The target is a bacterial HIT domain-containing protein.

Target sequence: MSYDVNNIFARILRQEIPCNKVFEDDKVLAFHDVHPKAPIHILIIPKGAYINFHDFHQHAEPETIIHLYKKVADIAEQFNLQQSGYRLITNCGVDGGQEVPHYHIHLVGGDKLGTAVGK

Starting nanobody, numbered sequentially along the chain: QVQLVESGGGLVQAGGSLRLSCAASGRTDRVVVVGWFRQAPGKERESVAAIYTGSDYTHYADSVKGRFTISRDNSKNTVYLQMNSLKPEDTAVYYCAASNLVGSFGVSSFAYWGQGTQVTVSS

Predicted starting complex, target first:
Amino acid sequence: MSYDVNNIFARILRQEIPCNKVFEDDKVLAFHDVHPKAPIHILIIPKGAYINFHDFHQHAEPETIIHLYKKVADIAEQFNLQQSGYRLITNCGVDGGQEVPHYHIHLVGGDKLGTAVGK
Amino acid sequence: QVQLVESGGGLVQAGGSLRLSCAASGRTDRVVVVGWFRQAPGKERESVAAIYTGSDYTHYADSVKGRFTISRDNSKNTVYLQMNSLKPEDTAVYYCAASNLVGSFGVSSFAYWGQGTQVTVSS
């Protein structure tokens, strides 16, 4: 299991491809999804080279894990989602529908969301 | 933990060349980028060059482009810095550093550091 440094999120982190940035610090980048599924659809990623949730859980320092999830909450508050609600989604592997092999969390909200898993 | 050991520093006349080596050992499986940095007396440590472990992507500081070349030998877990057309302003301690962070080549992004090797370029 090796991290592919040429994936599109790695290219965004290297600023080879632009993004519509929401937040950035030394460990985290967040930006708007270009194909949003709701009025608010933000991708939140660690800058470390982690493939998916499982890889991140197993290899990131505890402080990095805490920092990422605190930033998810901060961003949800920035968009006033704490009252109306939101969904956090991370896809892992083929059955989970993961298309980019860099760990990311979808923050989705701003309207009523449908059933969590398919029709 | 990752251990990094630099070698190849020394004294050279302006216009000359040196090749630095950085041998990596320990838990290198999570390292995605290795970089060279330098620090001249009284100056802050600055990025020189970096290379990803899984691609041909390289990064160079403007001051060294065209003169320095970073490369790797994955079979030896070693990264090289070929320094050509050396100038007195290249005089510094050169450090090897490693990181698992993508997209940043600044000092604060690198978690593992070697002890440094002195390069002195005489006029």

All structures here are computer models, and all effects on binding are predicted from them rather than measured.

Q: Does changing the binder with D29F and V34H do anything to binding at all?

A: Yes, it is predicted to weaken it. Neither CDR1 position holds a steady contact with the target before or after, so the contacts do not explain the loss. The starting nanobody remains the template, the best design so far, on which the next changes are made.

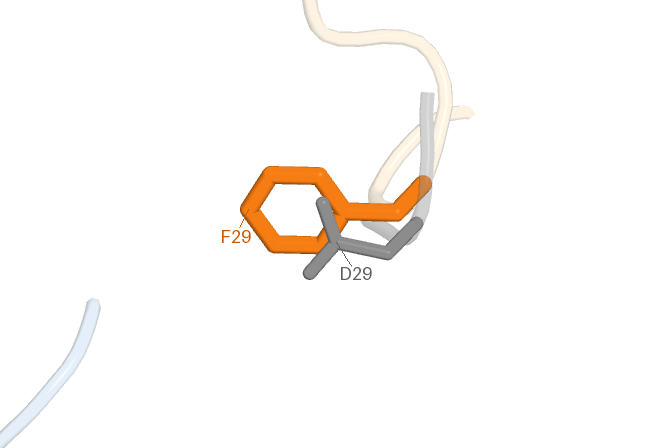
D29F, with no target residue near enough to draw, in the close-up colours of gray for old side chains, orange for new ones and blue for the target. Only one of the repeated predictions is pictured each time, with dashes for its possible hydrogen bonds; a bond that most other predictions lack is treated as absent in the text.

Q: What do V32M and G54E do to the strength of the complex?

A: They weaken it, by prediction. In the template, V32 of CDR1 rests against the target's A49, and G54 of CDR2 grazes the target's V5. With both enlarged, the model finds no reliable placement for the binder. Crowding is plausible, but either change could be responsible, and neither is kept.

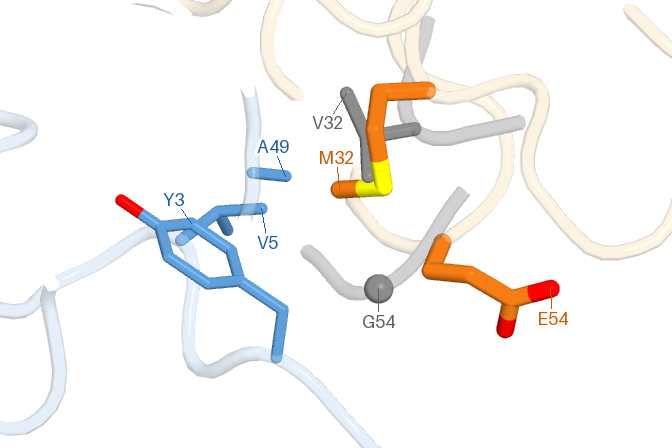
V32M and G54E beside the target's Y3, V5 and A49.

Q: Does the Y52D design bind the target more tightly than the template?

A: Yes, it is predicted to bind more tightly. The tyrosine in CDR2 lies against the target's V5 and R14. Aspartate gives up V5 but stays against R14 and forms a salt bridge with it. Elsewhere, the binder's R30, V32 and Y57 lose their packing against the target's H59, A49 and R14, respectively. A gain despite those losses suggests that a small acid suits this arginine better than an aromatic ring does. Y52D enters the template.

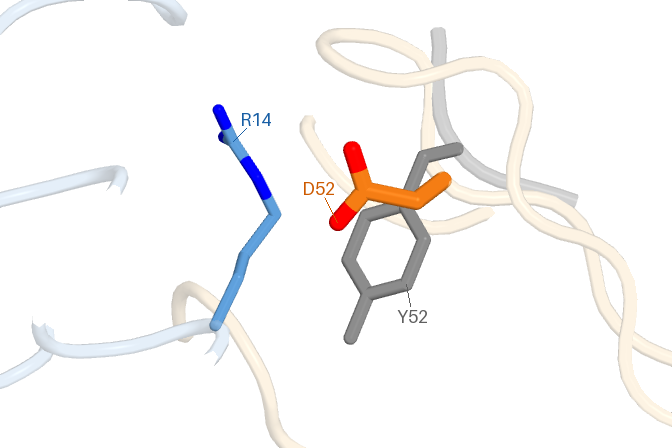
Y52D beside the target's R14, with the old binder laid onto the new pose.

Q: Is the design with Y57N and V102L going to bind the target worse?

A: No, the prediction is that it binds better. In CDR2, Y57 has no steady partner, whereas asparagine hydrogen-bonds to the target's E16, and the binder's nearby S55 now does so too. In CDR3, V102 sits against the target's Y3, A10 and L13, a largely hydrophobic patch, and makes a backbone-to-backbone hydrogen bond with the target's K47. The longer leucine keeps all of this and also reaches R14. Either change could help, and both join the template.

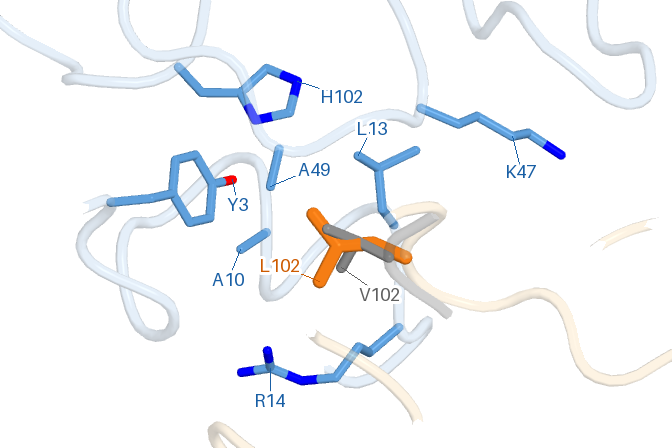
V102L among the target's Y3, A10, L13, R14, K47 and A49.

Q: My colleague thinks the design with D52I and N57S binds more poorly than the template. Is that true?

A: Yes, the prediction sides with your colleague, by a wide margin. The binder's D52 lies against the target's R14, though in this template without a steady salt bridge. Isoleucine touches both R14 and the target's V5, but offers no negative charge. Serine at 57 only brushes the target's E16, and both N57's and S55's hydrogen bonds to that glutamate disappear. The binder also loses R30's bond to the backbone of the target's M1 and L102's contact with R14, while its V32 gains packing on V5 and A49. Added nonpolar contact seems a poor trade for the polar bonds, and the template stays.

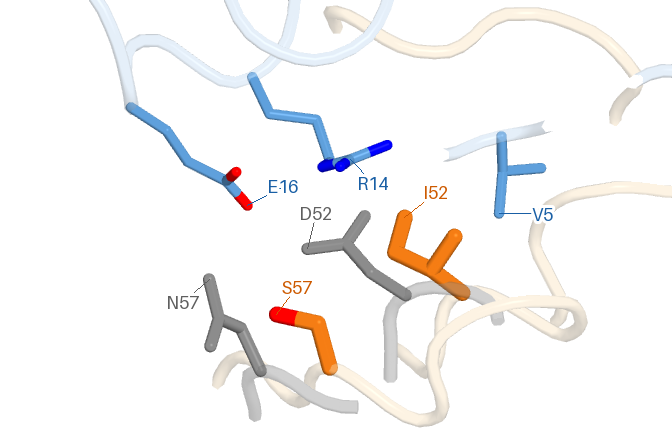
D52I and N57S with the target's V5, R14 and E16.

Q: Quick question: does S55G make the binder bind the target better?

A: No, it is predicted to bind worse. Glycine has no hydroxyl, so this CDR2 position loses its hydrogen bond to the target's E16. The binder's D52 regains its salt bridge with R14, and R30 trades the target's M1 for H59, yet these shifts do not make up the difference. Since this is a single change, it argues that the serine matters, through its bond or perhaps by steadying the loop. S55 is retained.

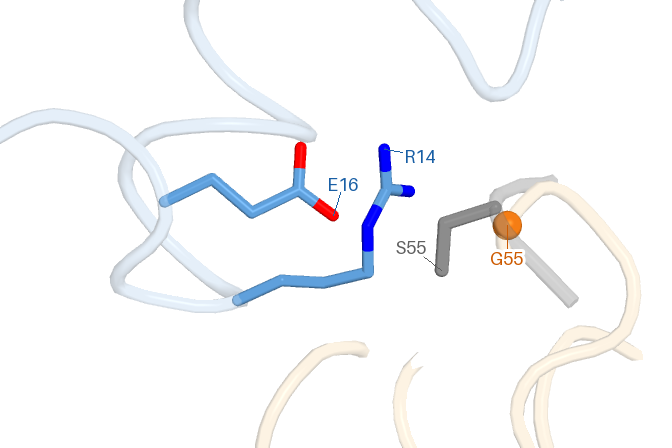
S55G near the target's R14 and E16.

Q: Do D52R and S104D do anything to binding at all?

A: Yes, they weaken the predicted binding greatly. In the template, D52 lies against the target's R14, and S104 of CDR3 just skims the target's K47. The new design has no dependable pose from which to read contacts. An arginine facing an arginine would be expected to repel, but S104D may contribute too. Both are dropped.

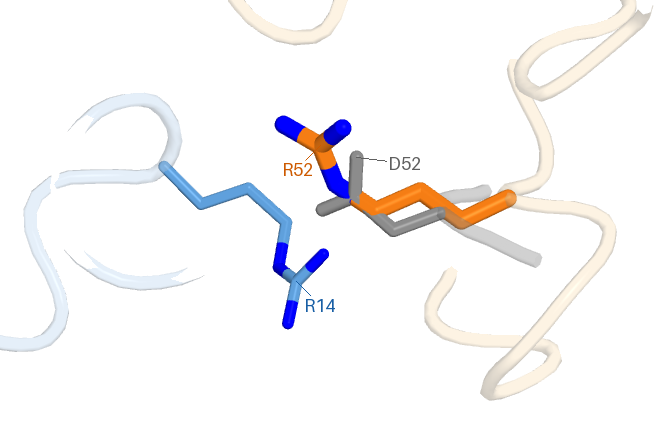
D52R next to the target's R14.

Q: What do D52I and N100S do to the strength of the complex?

A: They weaken it sharply in the prediction. The binder's N100, in CDR3, pairs its backbone with the target's A49 and also hydrogen-bonds to the target's Y50. Serine could in principle keep a backbone bond, but it has a shorter reach, and D52I again removes the acid beside the target's R14. The model cannot settle on a pose, so these explanations remain guesses. The template is unchanged.

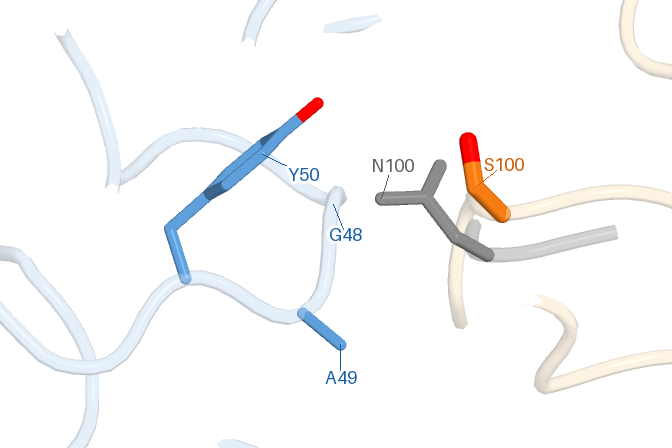
N100S alongside the target's G48, A49 and Y50.

Q: Does the design with S55Y and S104D bind the target more tightly than the template?

A: No, predicted binding is much weaker. Tyrosine at 55 leans on the target's N6 and gives up the serine's hydrogen bond to E16. Aspartate at 104 forms no salt bridge with the target's K47 and loses even the serine's faint touch. The binder's R30 again shifts from the target's M1 to H59. Both replacements of S55 lose the E16 bond and fare worse, which suggests that the bond matters, although here S104D may share the blame. Neither change is kept.

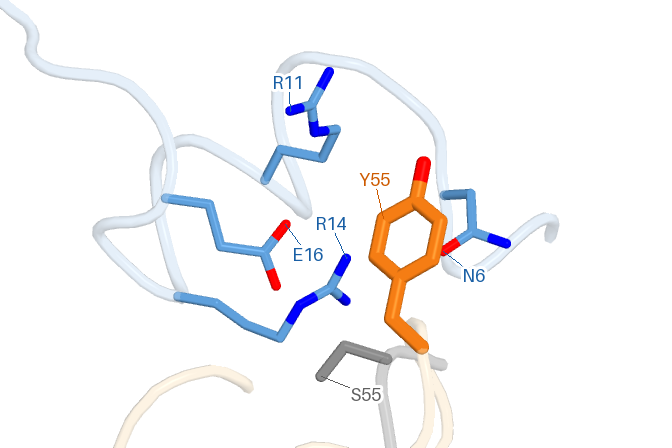
S55Y with the target's N6, R11, R14 and E16.

Q: Is the design with L101I and F105Y going to bind the target worse?

A: No, it is expected to bind better. Both changes are conservative and lie in CDR3. Isoleucine at 101 rests on the target's K47 as leucine does, and the long hydrocarbon stem of a lysine suits either. F105 has no steady contact, and tyrosine only grazes the target's R14. Meanwhile, the binder's R30 loses its bond to M1, and L102 loses its contact with R14. The contacts do not account for the gain, but the pair goes into the template.

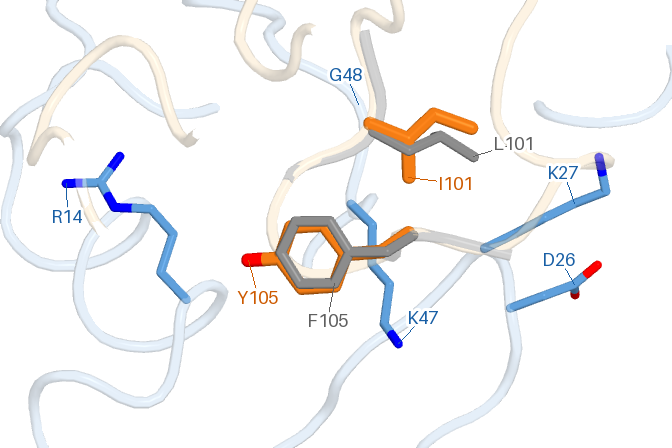
L101I and F105Y near the target's R14, D26, K27, K47 and G48.

Q: Is my colleague right that the G54E design binds more poorly than the template?

A: Yes, and the predicted loss is large. In this template, G54 of CDR2 makes a backbone hydrogen bond to the target's N6. Glutamate loses that bond and lies against the target's V5 instead, while the binder's L102 picks up contact with A49. Having no side chain, glycine can approach closely and adopt backbone angles that other residues resist, and either property may be needed here. G54 stays.

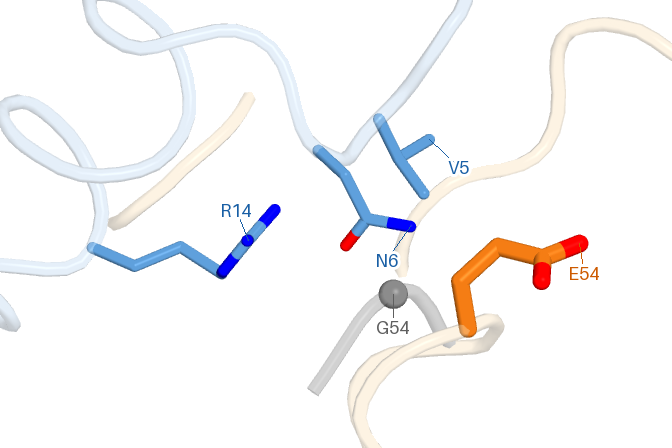
G54E beside the target's V5, N6 and R14.

Q: Briefly, do R30K and L102M make the binder bind the target better?

A: No, it binds far worse in the model. R30, in CDR1, packs against the target's Y3, hydrogen-bonds to the backbone of A49 and forms a salt bridge with D55. Lysine keeps both polar links but loses Y3, perhaps because it lacks arginine's flat guanidinium group. Methionine at 102 keeps leucine's contacts and adds the target's A49, though a more flexible chain may fit the patch less firmly. These small differences do not readily explain so large a drop, and both changes are discarded.

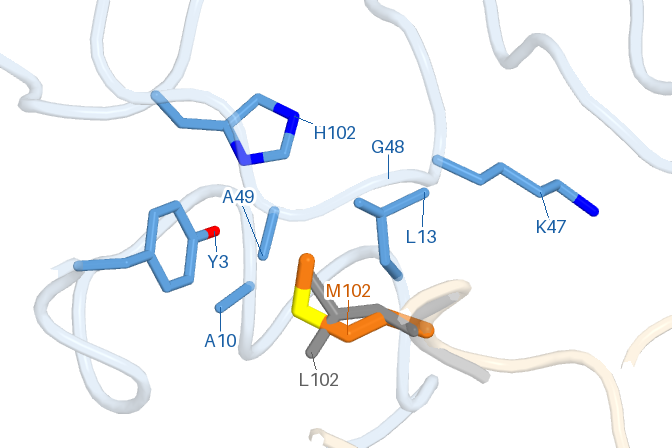
L102M among the target's Y3, A10, L13, K47, G48 and A49.

Q: Do G54A and N57M do anything to binding at all?

A: Yes, they are predicted to weaken it severely. Like glutamate, alanine at 54 touches the target's V5 and loses the backbone bond to N6, so even a methyl group may be too much. Methionine at 57 cannot replace asparagine's hydrogen bond to the target's E16 and finds no steady partner. The binder's L102 regains R14, and its D52 no longer sits close to the like-charged E16, but that does not rescue the design. With two bonds lost together, their costs cannot be separated. The template stands.

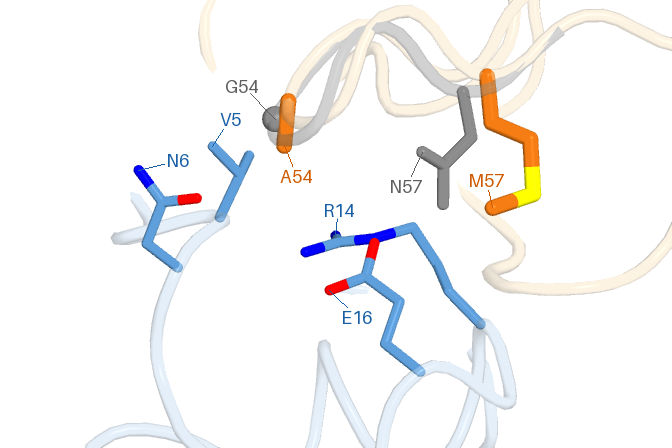
G54A and N57M with the target's V5, N6, R14 and E16.

Q: What does G54R do to the strength of the complex?

A: It weakens the predicted complex greatly. The template's glycine bonds to the target's N6 through its backbone, and with arginine there, no convincing pose emerges. Acidic and basic replacements each do badly on their own, and alanine does badly in a pair, so the likely problem is having a side chain at all. The glycine is kept.

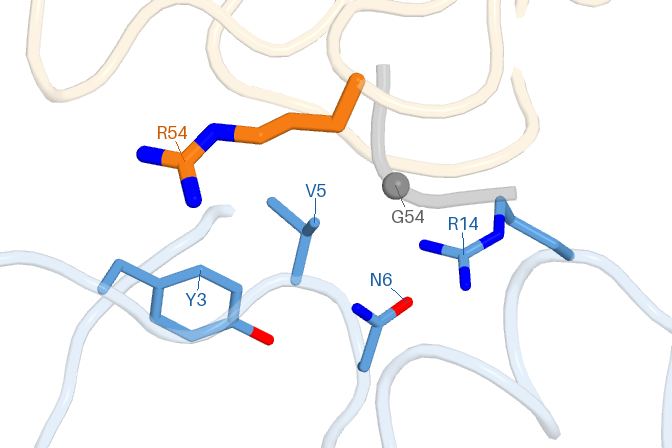
G54R near the target's Y3, V5, N6 and R14.

Q: Does the design with G103S and S104D bind the target more tightly than the template?

A: No, binding is predicted to be far weaker. In the template's CDR3, G103 lightly touches the target's L13 and R14, and S104 brushes its D26 and K47. The changed binder has no reliable pose. Serine at 103 might distort the loop next to L102, and aspartate at 104 might be repelled by D26. Every design containing S104D fares much worse, but it never appears alone, so its share is uncertain. Neither change is adopted.

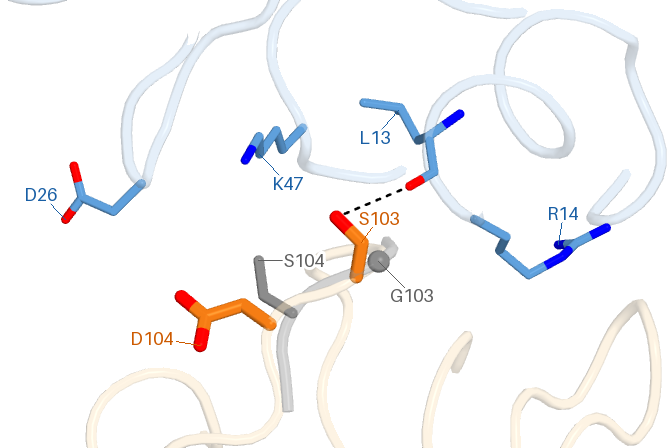
G103S and S104D beside the target's L13, R14, D26 and K47.

The best design overall carries Y52D, Y57N, L101I, V102L and F105Y. It is predicted to bind far better than the starting nanobody, and its interface is modelled with confidence.

Final sequence: QVQLVESGGGLVQAGGSLRLSCAASGRTDRVVVVGWFRQAPGKERESVAAIDTGSDNTHYADSVKGRFTISRDNSKNTVYLQMNSLKPEDTAVYYCAASNILGSYGVSSFAYWGQGTQVTVSS

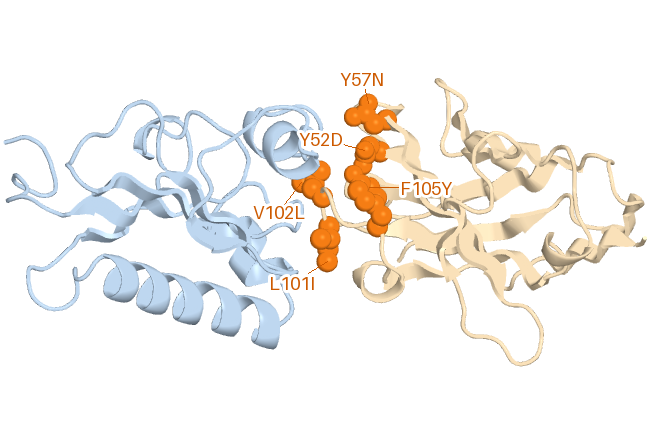
The whole final complex, with the target in pale blue, the binder in pale orange and side chains that differ from the start as orange spheres.

So what does this target want from a binder? In CDR3, the predictions favor a branched hydrophobic residue at 102, leucine in the best design, against the target's Y3, A10 and L13. Another, isoleucine at 101, lies along the target's K47, while the backbones of L102 and N100 pair with those of the target's K47 and A49. In CDR1, they favor keeping R30, which engages the target's Y3, A49 and D55 at once.

In CDR2, they favor a small acid at 52 beside the target's R14, even with E16 nearby, and glycine at 54 for the backbone bond to the target's N6. Small hydrogen-bond donors, serine at 55 and asparagine at 57, suit the target's E16.

The predictions argue most clearly against adding a side chain at 54 or removing the serine at 55. On the weaker evidence of paired changes, they also disfavor a hydrophobic or positive residue at 52, losing the asparagine's bond at 57, and aspartate at 104.